# Variants of a minibinder against an Oligella sigma factor

The target was a sigma-70 family RNA polymerase sigma factor from Oligella, or possibly one domain of it.

Target sequence: MSYINARLEQWAEYVTKQNLVAIGSRRLRCGGMKLYRQEVEAERLTWVKRTHRAVLSLEPELRDVVQLRYLFAWKLQAICEYYGVVESTVSRRLEKARYLIADYFEEERAEV

Starting binder sequence: MTFEDFKNVFKKLLKMPYTFEGLKESIELIQQLKIDDERLKELLEEAKNEDDKEKMAEIIDKMMEEVKDSSDMLKNLALFVKANFNQIIDEQ

Modelled complex:
């Protein structure tokens, strides 16, 4: 299941599009769904903040790969060329990062 | 600017701390690239000298609008500034 992948995609969308509402896309997005948008944005912001902290907790090498893949939407092959490594290496780094983010969420939930 | 110069700078940008000092250093690194968009160069200089969060957000929005139809390299540079700034503010 790609639960963590969905959280990273939500985080990337928020971080890159936070002020696009002010540029005039607000009416198109919220047509007749103003209440839906407000409720979805509040819940989404909560998870975005948790995901952001989890990404920041990553070792720099893993944090970089996550940013390239999710924030800047680089294709896997472009990331490979960037680092001079094969696709399996990038895939393993991304899987490790997602695993560590999942661990971060579990640790954050367990803390009182 | 060449793609090689872009990649070398972008590697340094990704390692920057999420602080206003780091963001300003990032902007200085970006300014070392040979950017042929004069409006973007003006916006970068404004952002480098801006300390107010709300005014900085306005400048960054102008950067995103300026590059929306530009090359992927310019889009990635502006997007880095926006994403870095938003992450700094989110940590506040």
């Amino acid at each position: 299941m790609s639960y963590i992948n969905a959280r990273l995609e939500q985080w990337a969308e928020y971080v890159t599009k936070q002020n696009l509402v002010a540029i005039g896309s607000r009416r198109l997005r919220c047509g007749g769904m103003k209440l839906y948008r407000q409720e979805v944005e509040a819940e989404r912001l909560t998870w975005v903040k948790r995901t952001h902290r989890a990404v920041l907790s990553l070792e720099p090498e893993l944090r970089d790969v996550v940013q390239l893949r999710y924030l800047f939407a680089w294709k896997l092959q472009a990331i490979c060329e960037y680092y001079g490594v094969v696709e399996s290496t990038v895939s393993r780094r991304l899987e490790k990062a997602r695993y560590l983010i999942a661990d971060y969420f579990e640790e954050e939930r367990a803390e009182v | 600017m060449t793609f090689e110069d872009f990649k070398n700078v972008f590697k340094k940008l990704l390692k920057m701390p999420y602080t206003f000092e780091g963001l300003k250093e990032s902007i200085e690194l970006i300014q070392q690239l040979k950017i042929d968009d004069e409006r973007l160069k003006e916006l970068l200089e404004e952002a480098k000298n801006e300390d107010d969060k709300e005014k900085m957000a306005e400048i960054i929005d102008k950067m995103m609008e300026e590059v929306k139809d530009s090359s992927d390299m310019l889009k990635n540079l502006a997007l880095f500034v926006k994403a870095n700034f938003n992450q700094i503010i989110d940590e506040q």

All structures and effects described here were computed predictions, and none was confirmed by experiment.

1. Editing binder asparagine 76 to leucine gave a predicted loss of affinity against the starting design, which served as the first reference. Asn76, in the binder's fifth helix, had formed a hydrogen bond to target Trp74. A leucine side chain cannot make that bond, which may explain the loss, although the variant could not be placed reliably on the target.

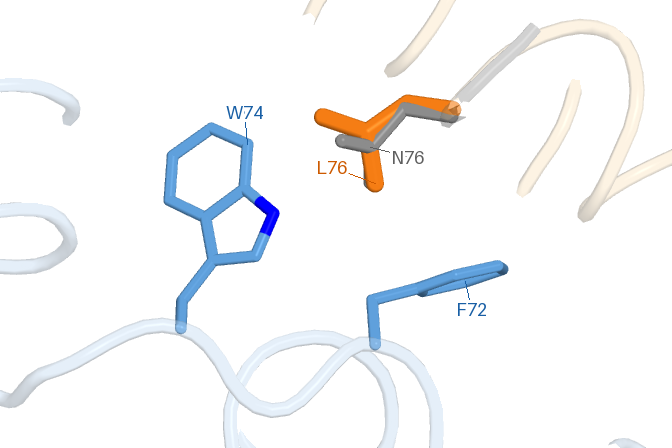
Asparagine 76 to leucine near target Phe72 and Trp74, with the old side chain in gray, the new one in orange and target residues in blue. Here and below, any dashes link polar atoms that lie close in one sampled model; only those that persist from model to model count as bonds in the text.

2. Phenylalanine 6 to asparagine, in the binder's first helix, was expected to reduce affinity greatly. The ring had rested against target Trp74, and without it no dependable binding arrangement emerged. A small polar amide was probably a poor substitute for an aromatic surface beside the indole.

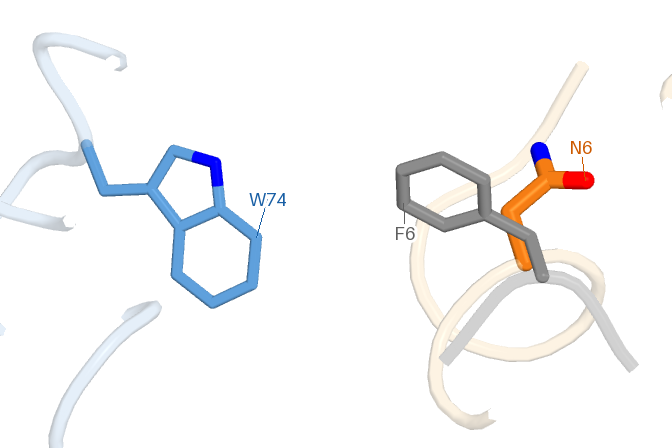
Phenylalanine 6 to asparagine, shown with target Trp74.

3. A predicted loss followed the edit of binder alanine 83 to proline. The alanine methyl group had lain against target Leu71, whereas the variant's position on the target was uncertain. Proline lacks the backbone hydrogen needed for helical bonding and may have distorted the fifth helix.

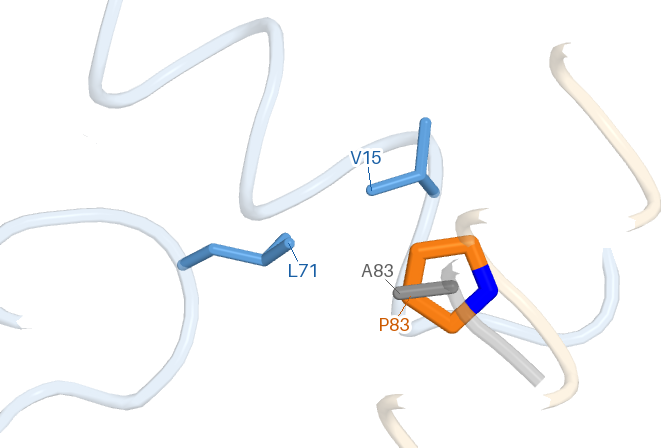
Alanine 83 to proline beside target Val15 and Leu71.

4. Tyrosine 18 to methionine, in a binder loop, left predicted affinity about the same, and the reference was kept. Tyr18 had touched target Leu56 and hydrogen-bonded to target Gln67, while methionine only grazed Gln67. Those tyrosine contacts therefore seemed to contribute little in this setting.

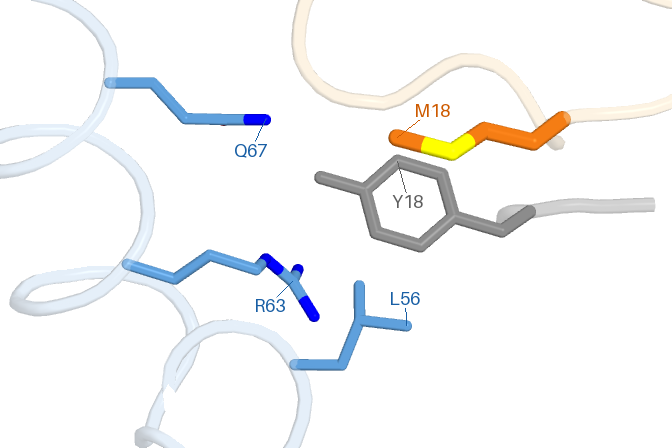
Tyrosine 18 to methionine with target Leu56, Arg63 and Gln67.

5. Changing binder asparagine 76 to valine was expected to reduce affinity. Valine could not supply the side-chain hydrogen bond to target Trp74, and the modelled complex was unreliable. Together with step 1, this suggested that the site preferred a polar partner to an aliphatic one.

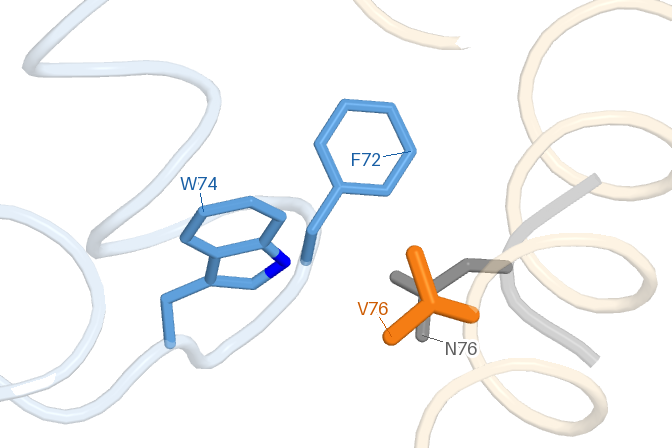
Asparagine 76 to valine near target Phe72 and Trp74.

6. Lysine 15 to arginine, in the binder's first helix, brought a large predicted gain and became the reference. Arginine kept the salt bridge to target Asp64 and added close packing against that residue and target Pro60. Its broad guanidinium group may have fitted this acidic site better than the lysine amine did. Nearby, binder Leu14 gained a backbone hydrogen bond to target Gln67 and contact with target Phe72. Binder Tyr18 now leaned on target His52, while binder Glu91 lost its packing there.

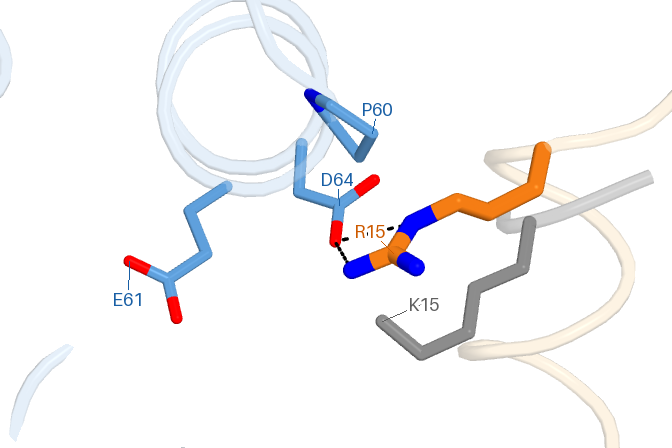
Lysine 15 to arginine with target Pro60, Glu61 and Asp64.

7. Two binder edits, leucine 14 to phenylalanine and leucine 79 to alanine, together produced a large predicted loss. Phe14 still met target Asp64, Gln67, Leu68 and Phe72 but lacked the backbone hydrogen bond to Gln67, and binder Arg15 lost its packing against target Pro60 and Asp64. In the fifth helix, Ala79 retained target Phe72 but no longer reached target Thr16. Either added bulk at 14 or missing bulk at 79 could have been responsible.

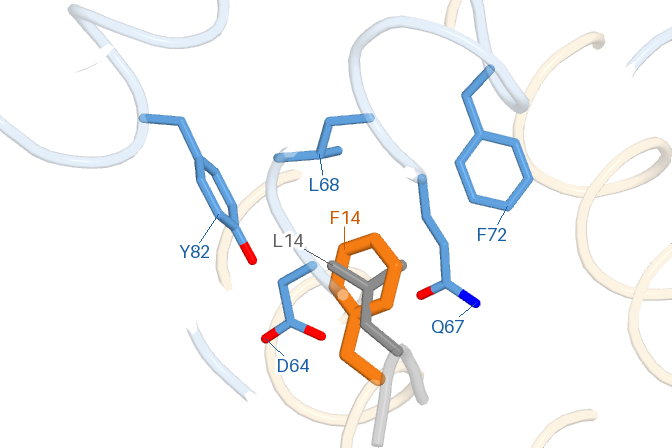
Leucine 14 to phenylalanine among target Asp64, Gln67, Leu68, Phe72 and Tyr82.

8. Binder phenylalanine 10 to isoleucine, combined with tyrosine 18 to glutamine, was expected to reduce affinity sharply. From the first helix, Phe10 had spanned target Leu68, Phe72 and Trp74, whereas isoleucine merely brushed target Leu68 and Tyr82. Gln18 hydrogen-bonded to target His52 but gave up the tyrosine's contacts with target Leu56 and Gln67. Uncovering the hydrophobic patch was a plausible cause, though neither edit was tested alone.

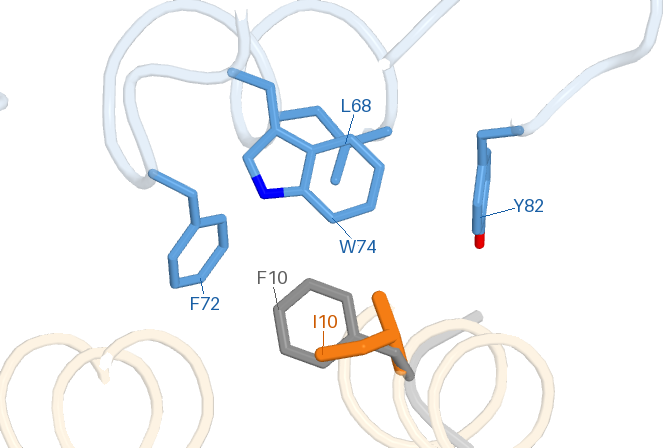
Phenylalanine 10 to isoleucine with target Leu68, Phe72, Trp74 and Tyr82.

9. With binder glutamate 91 changed to aspartate, predicted affinity was essentially unaltered, and the edit was not retained. Glu91, near the end of the fifth helix, had hydrogen-bonded to target His52. The shorter aspartate made no lasting contact, so that bond appeared dispensable.

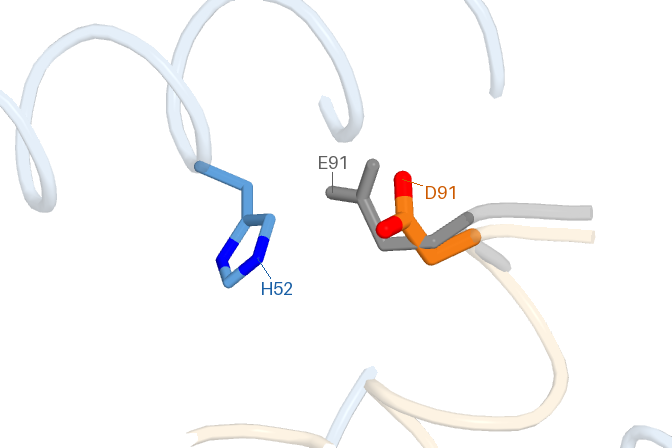
Glutamate 91 to aspartate, shown with target His52.

10. Binder leucine 14 to serine was expected to enhance affinity, and it joined Arg15 in the reference. Leucine's packing against target Asp64, Gln67, Leu68 and Phe72 gave way to a hydrogen bond to Asp64 and a backbone hydrogen bond to target Arg63. The binder also shifted, bringing its Phe3 onto target Trp74 and Tyr82 and its Phe6 onto target Phe72, while its Phe10 left Trp74. The gain may thus have reflected the new seating as much as the hydroxyl group itself.

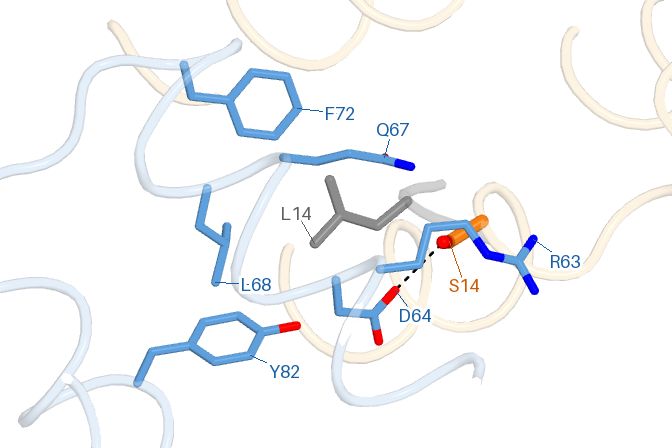
Leucine 14 to serine among target Arg63, Asp64, Gln67, Leu68, Phe72 and Tyr82.

11. Phenylalanine 85 to isoleucine, in the binder's fifth helix, led to a predicted loss. The ring had covered target Leu20, but isoleucine found no stable partner. Contacts from binder Ile60 to Leu20 and from binder Asp61 to target Asn19 also disappeared. The shorter, branched side chain probably lacked the reach to hold this edge of the interface.

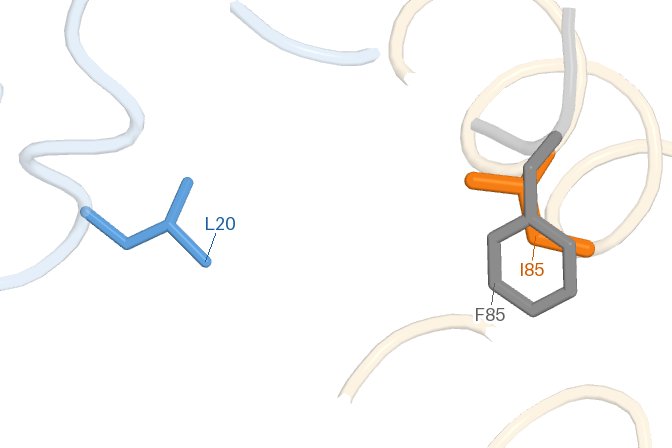
Phenylalanine 85 to isoleucine near target Leu20.

12. A large predicted loss came with binder glutamine 87 to aspartate, also in the fifth helix. Glutamine had both lain against target His52 and hydrogen-bonded to it, whereas aspartate touched target Lys49 instead. Binder Lys82 lost its hydrogen bonds to the backbone of target Val15 and Thr16, and new bonds from binder Asn84 to target His52 and Gln67 did not compensate. The longer, neutral amide seemed better suited to the histidine.

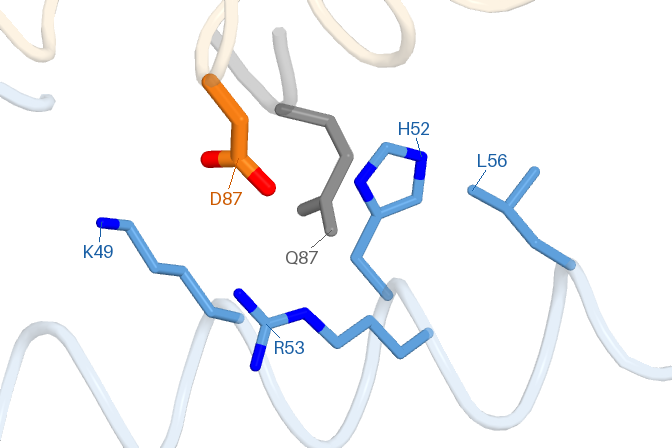
Glutamine 87 to aspartate with target Lys49, His52, Arg53 and Leu56.

13. Asparagine 86 to aspartate and glutamate 91 to lysine, both in the binder's fifth helix, were jointly expected to reduce affinity greatly. In the reference, Asn86 touched target Leu20 and Glu91 formed a salt bridge with target Arg53. Lysine may have repelled that arginine, or a charge beside Leu20 may have been costly. The variant had no trustworthy placement, and the two effects could not be separated.

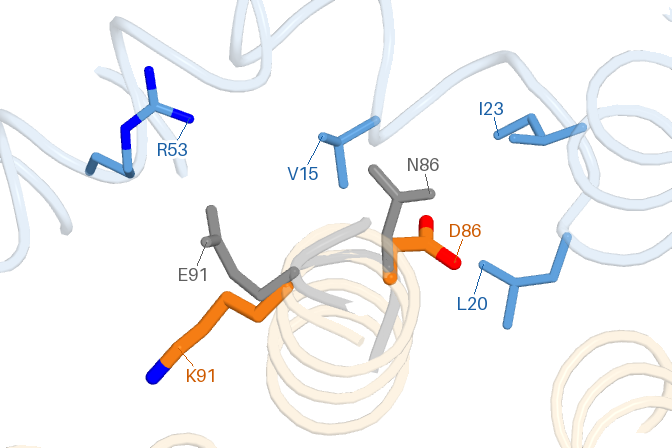
Asparagine 86 to aspartate and glutamate 91 to lysine, overlaid on the reference's pose, with target Val15, Leu20, Ile23 and Arg53.

14. Pairing binder alanine 57 to isoleucine with alanine 83 to threonine gave a large predicted loss. Position 57, in the fourth helix, touched target Leu20 both before and after. Thr83 traded alanine's snug contact with target Leu71 for glancing ones with target Val15, His52 and Leu71. Binder Glu58 and Asp61 also lost contacts with target Val21, as did binder Phe85 with Leu20. Either larger side chain might have pushed the surfaces apart.

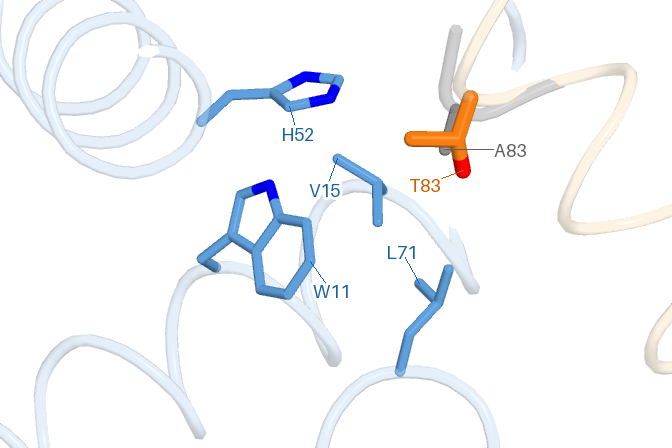
Alanine 83 to threonine among target Trp11, Val15, His52 and Leu71.

15. Binder leucine 79 to isoleucine was expected to reduce affinity. Isoleucine kept the contacts with target Thr16 and Leu71 and added target Phe72, so the local contacts did not explain the result. Farther away, some contacts formed while those of binder Glu58 and Asp61 with target Asn19, Leu20 and Val21 were lost. Branching near the backbone may have altered how the helix sat.

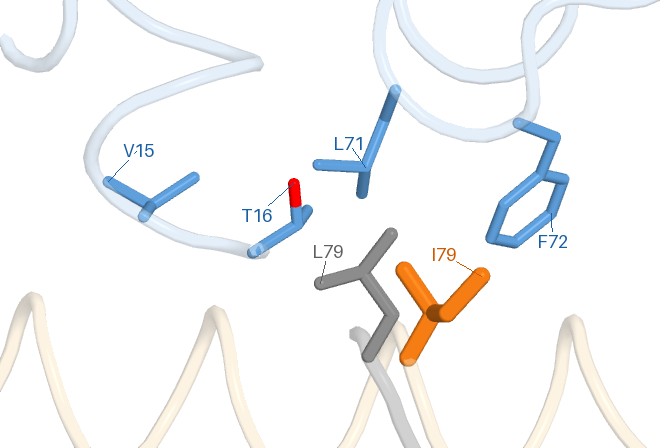
Leucine 79 to isoleucine with target Val15, Thr16, Leu71 and Phe72.

16. The edit of binder alanine 83 to isoleucine resulted in a large predicted loss. Isoleucine retained target Leu71 and also reached target Val15 and His52, so wider contact did not mean a better fit. Taken with the proline and threonine variants, this suggested a closely enclosed site that suited a small, helix-favoring residue.

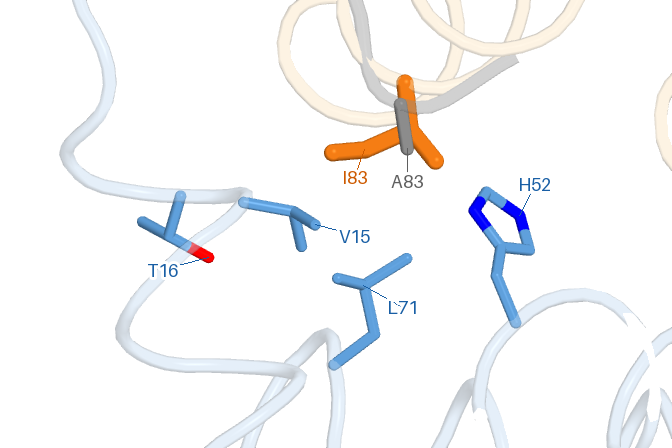
Alanine 83 to isoleucine among target Val15, Thr16, His52 and Leu71.

17. Glutamate 54 to arginine, in the binder's fourth helix, made no appreciable difference to predicted affinity, and the reference remained that of step 10. Glutamate had no persistent contact with the target, and arginine only skimmed target Ser25. The position was probably too peripheral for a charge reversal to matter.

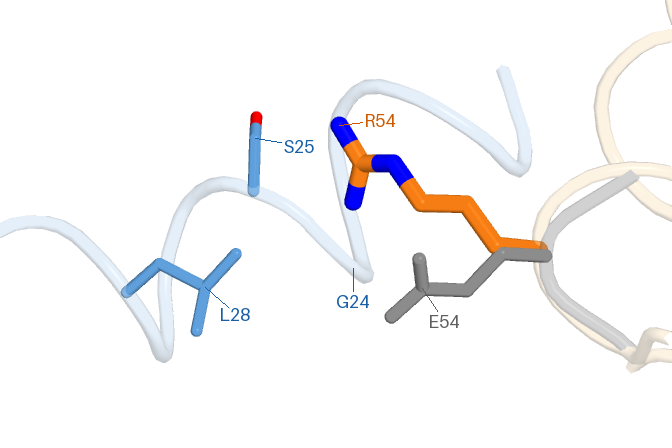
Glutamate 54 to arginine near target Gly24, Ser25 and Leu28.

18. Binder serine 14 to leucine, together with aspartate 90 to leucine, was expected to enhance affinity, and both edits were kept. In the fifth helix, Asp90 had touched only target Lys49, whereas Leu90 nestled among target Leu20, Val48, Lys49 and His52, a site with considerable nonpolar surface. Leu14 recovered its earlier packing and its backbone hydrogen bond to target Gln67. The binder shifted again, returning its Phe10 to target Trp74 and its Lys11 to target Tyr82 while its Phe3 withdrew. Since serine had outperformed leucine in step 10, Leu90 was a plausible source of the gain, but it was not tested with Ser14.

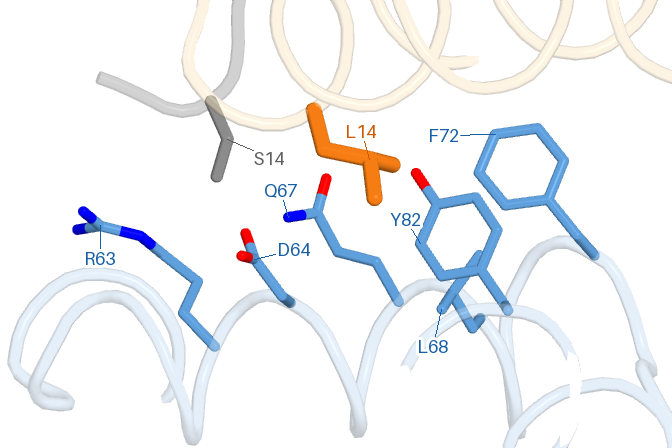
Serine 14 to leucine among target Arg63, Asp64, Gln67, Leu68, Phe72 and Tyr82.

The best design overall came from step 18 and showed a large predicted gain over the start, with a confidently modelled interface. Because position 14 had returned to leucine, its only net edits were lysine 15 to arginine and aspartate 90 to leucine.

Final binder sequence: MTFEDFKNVFKKLLRMPYTFEGLKESIELIQQLKIDDERLKELLEEAKNEDDKEKMAEIIDKMMEEVKDSSDMLKNLALFVKANFNQIILEQ

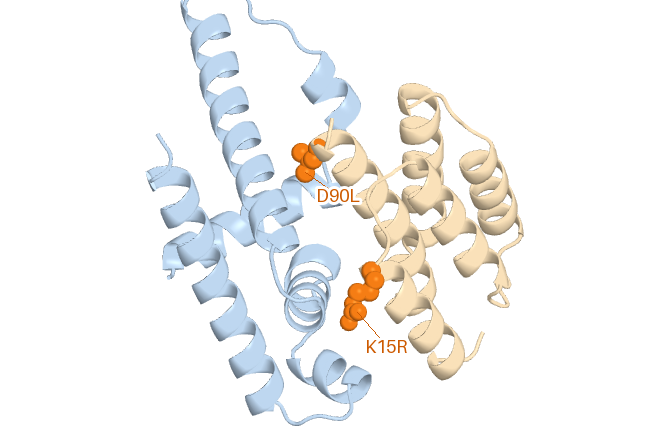
The whole final complex, with the target in pale blue, the binder in pale orange and side chains that differ from the start as orange spheres.

The predictions favored a binder that engaged this target mainly through its first and fifth helices. On the first, they favored aromatic rings at positions 6 and 10 over the target patch of Leu68, Phe72 and Trp74, although the evidence for position 10 came from a paired edit. Arginine was preferred to lysine at 15, beside target Asp64 and Pro60. Position 14 accommodated leucine or serine, each with a different seating of the binder.

On the fifth helix, the predictions favored asparagine at 76 for hydrogen bonding to target Trp74, leucine at 79 near target Thr16, and a small alanine at 83. They also favored phenylalanine at 85 by target Leu20 and Val21, glutamine at 87 against target His52 and, alongside Leu14, a hydrophobic leucine at 90 reaching target Leu20 and Val48. Binder positions 18, 54 and 91 tolerated the single edits tried. The predictions argued against a small polar residue at 6, aliphatic residues at 76, isoleucine at 79 or 85, proline or added bulk at 83, and a short acidic side chain at 87.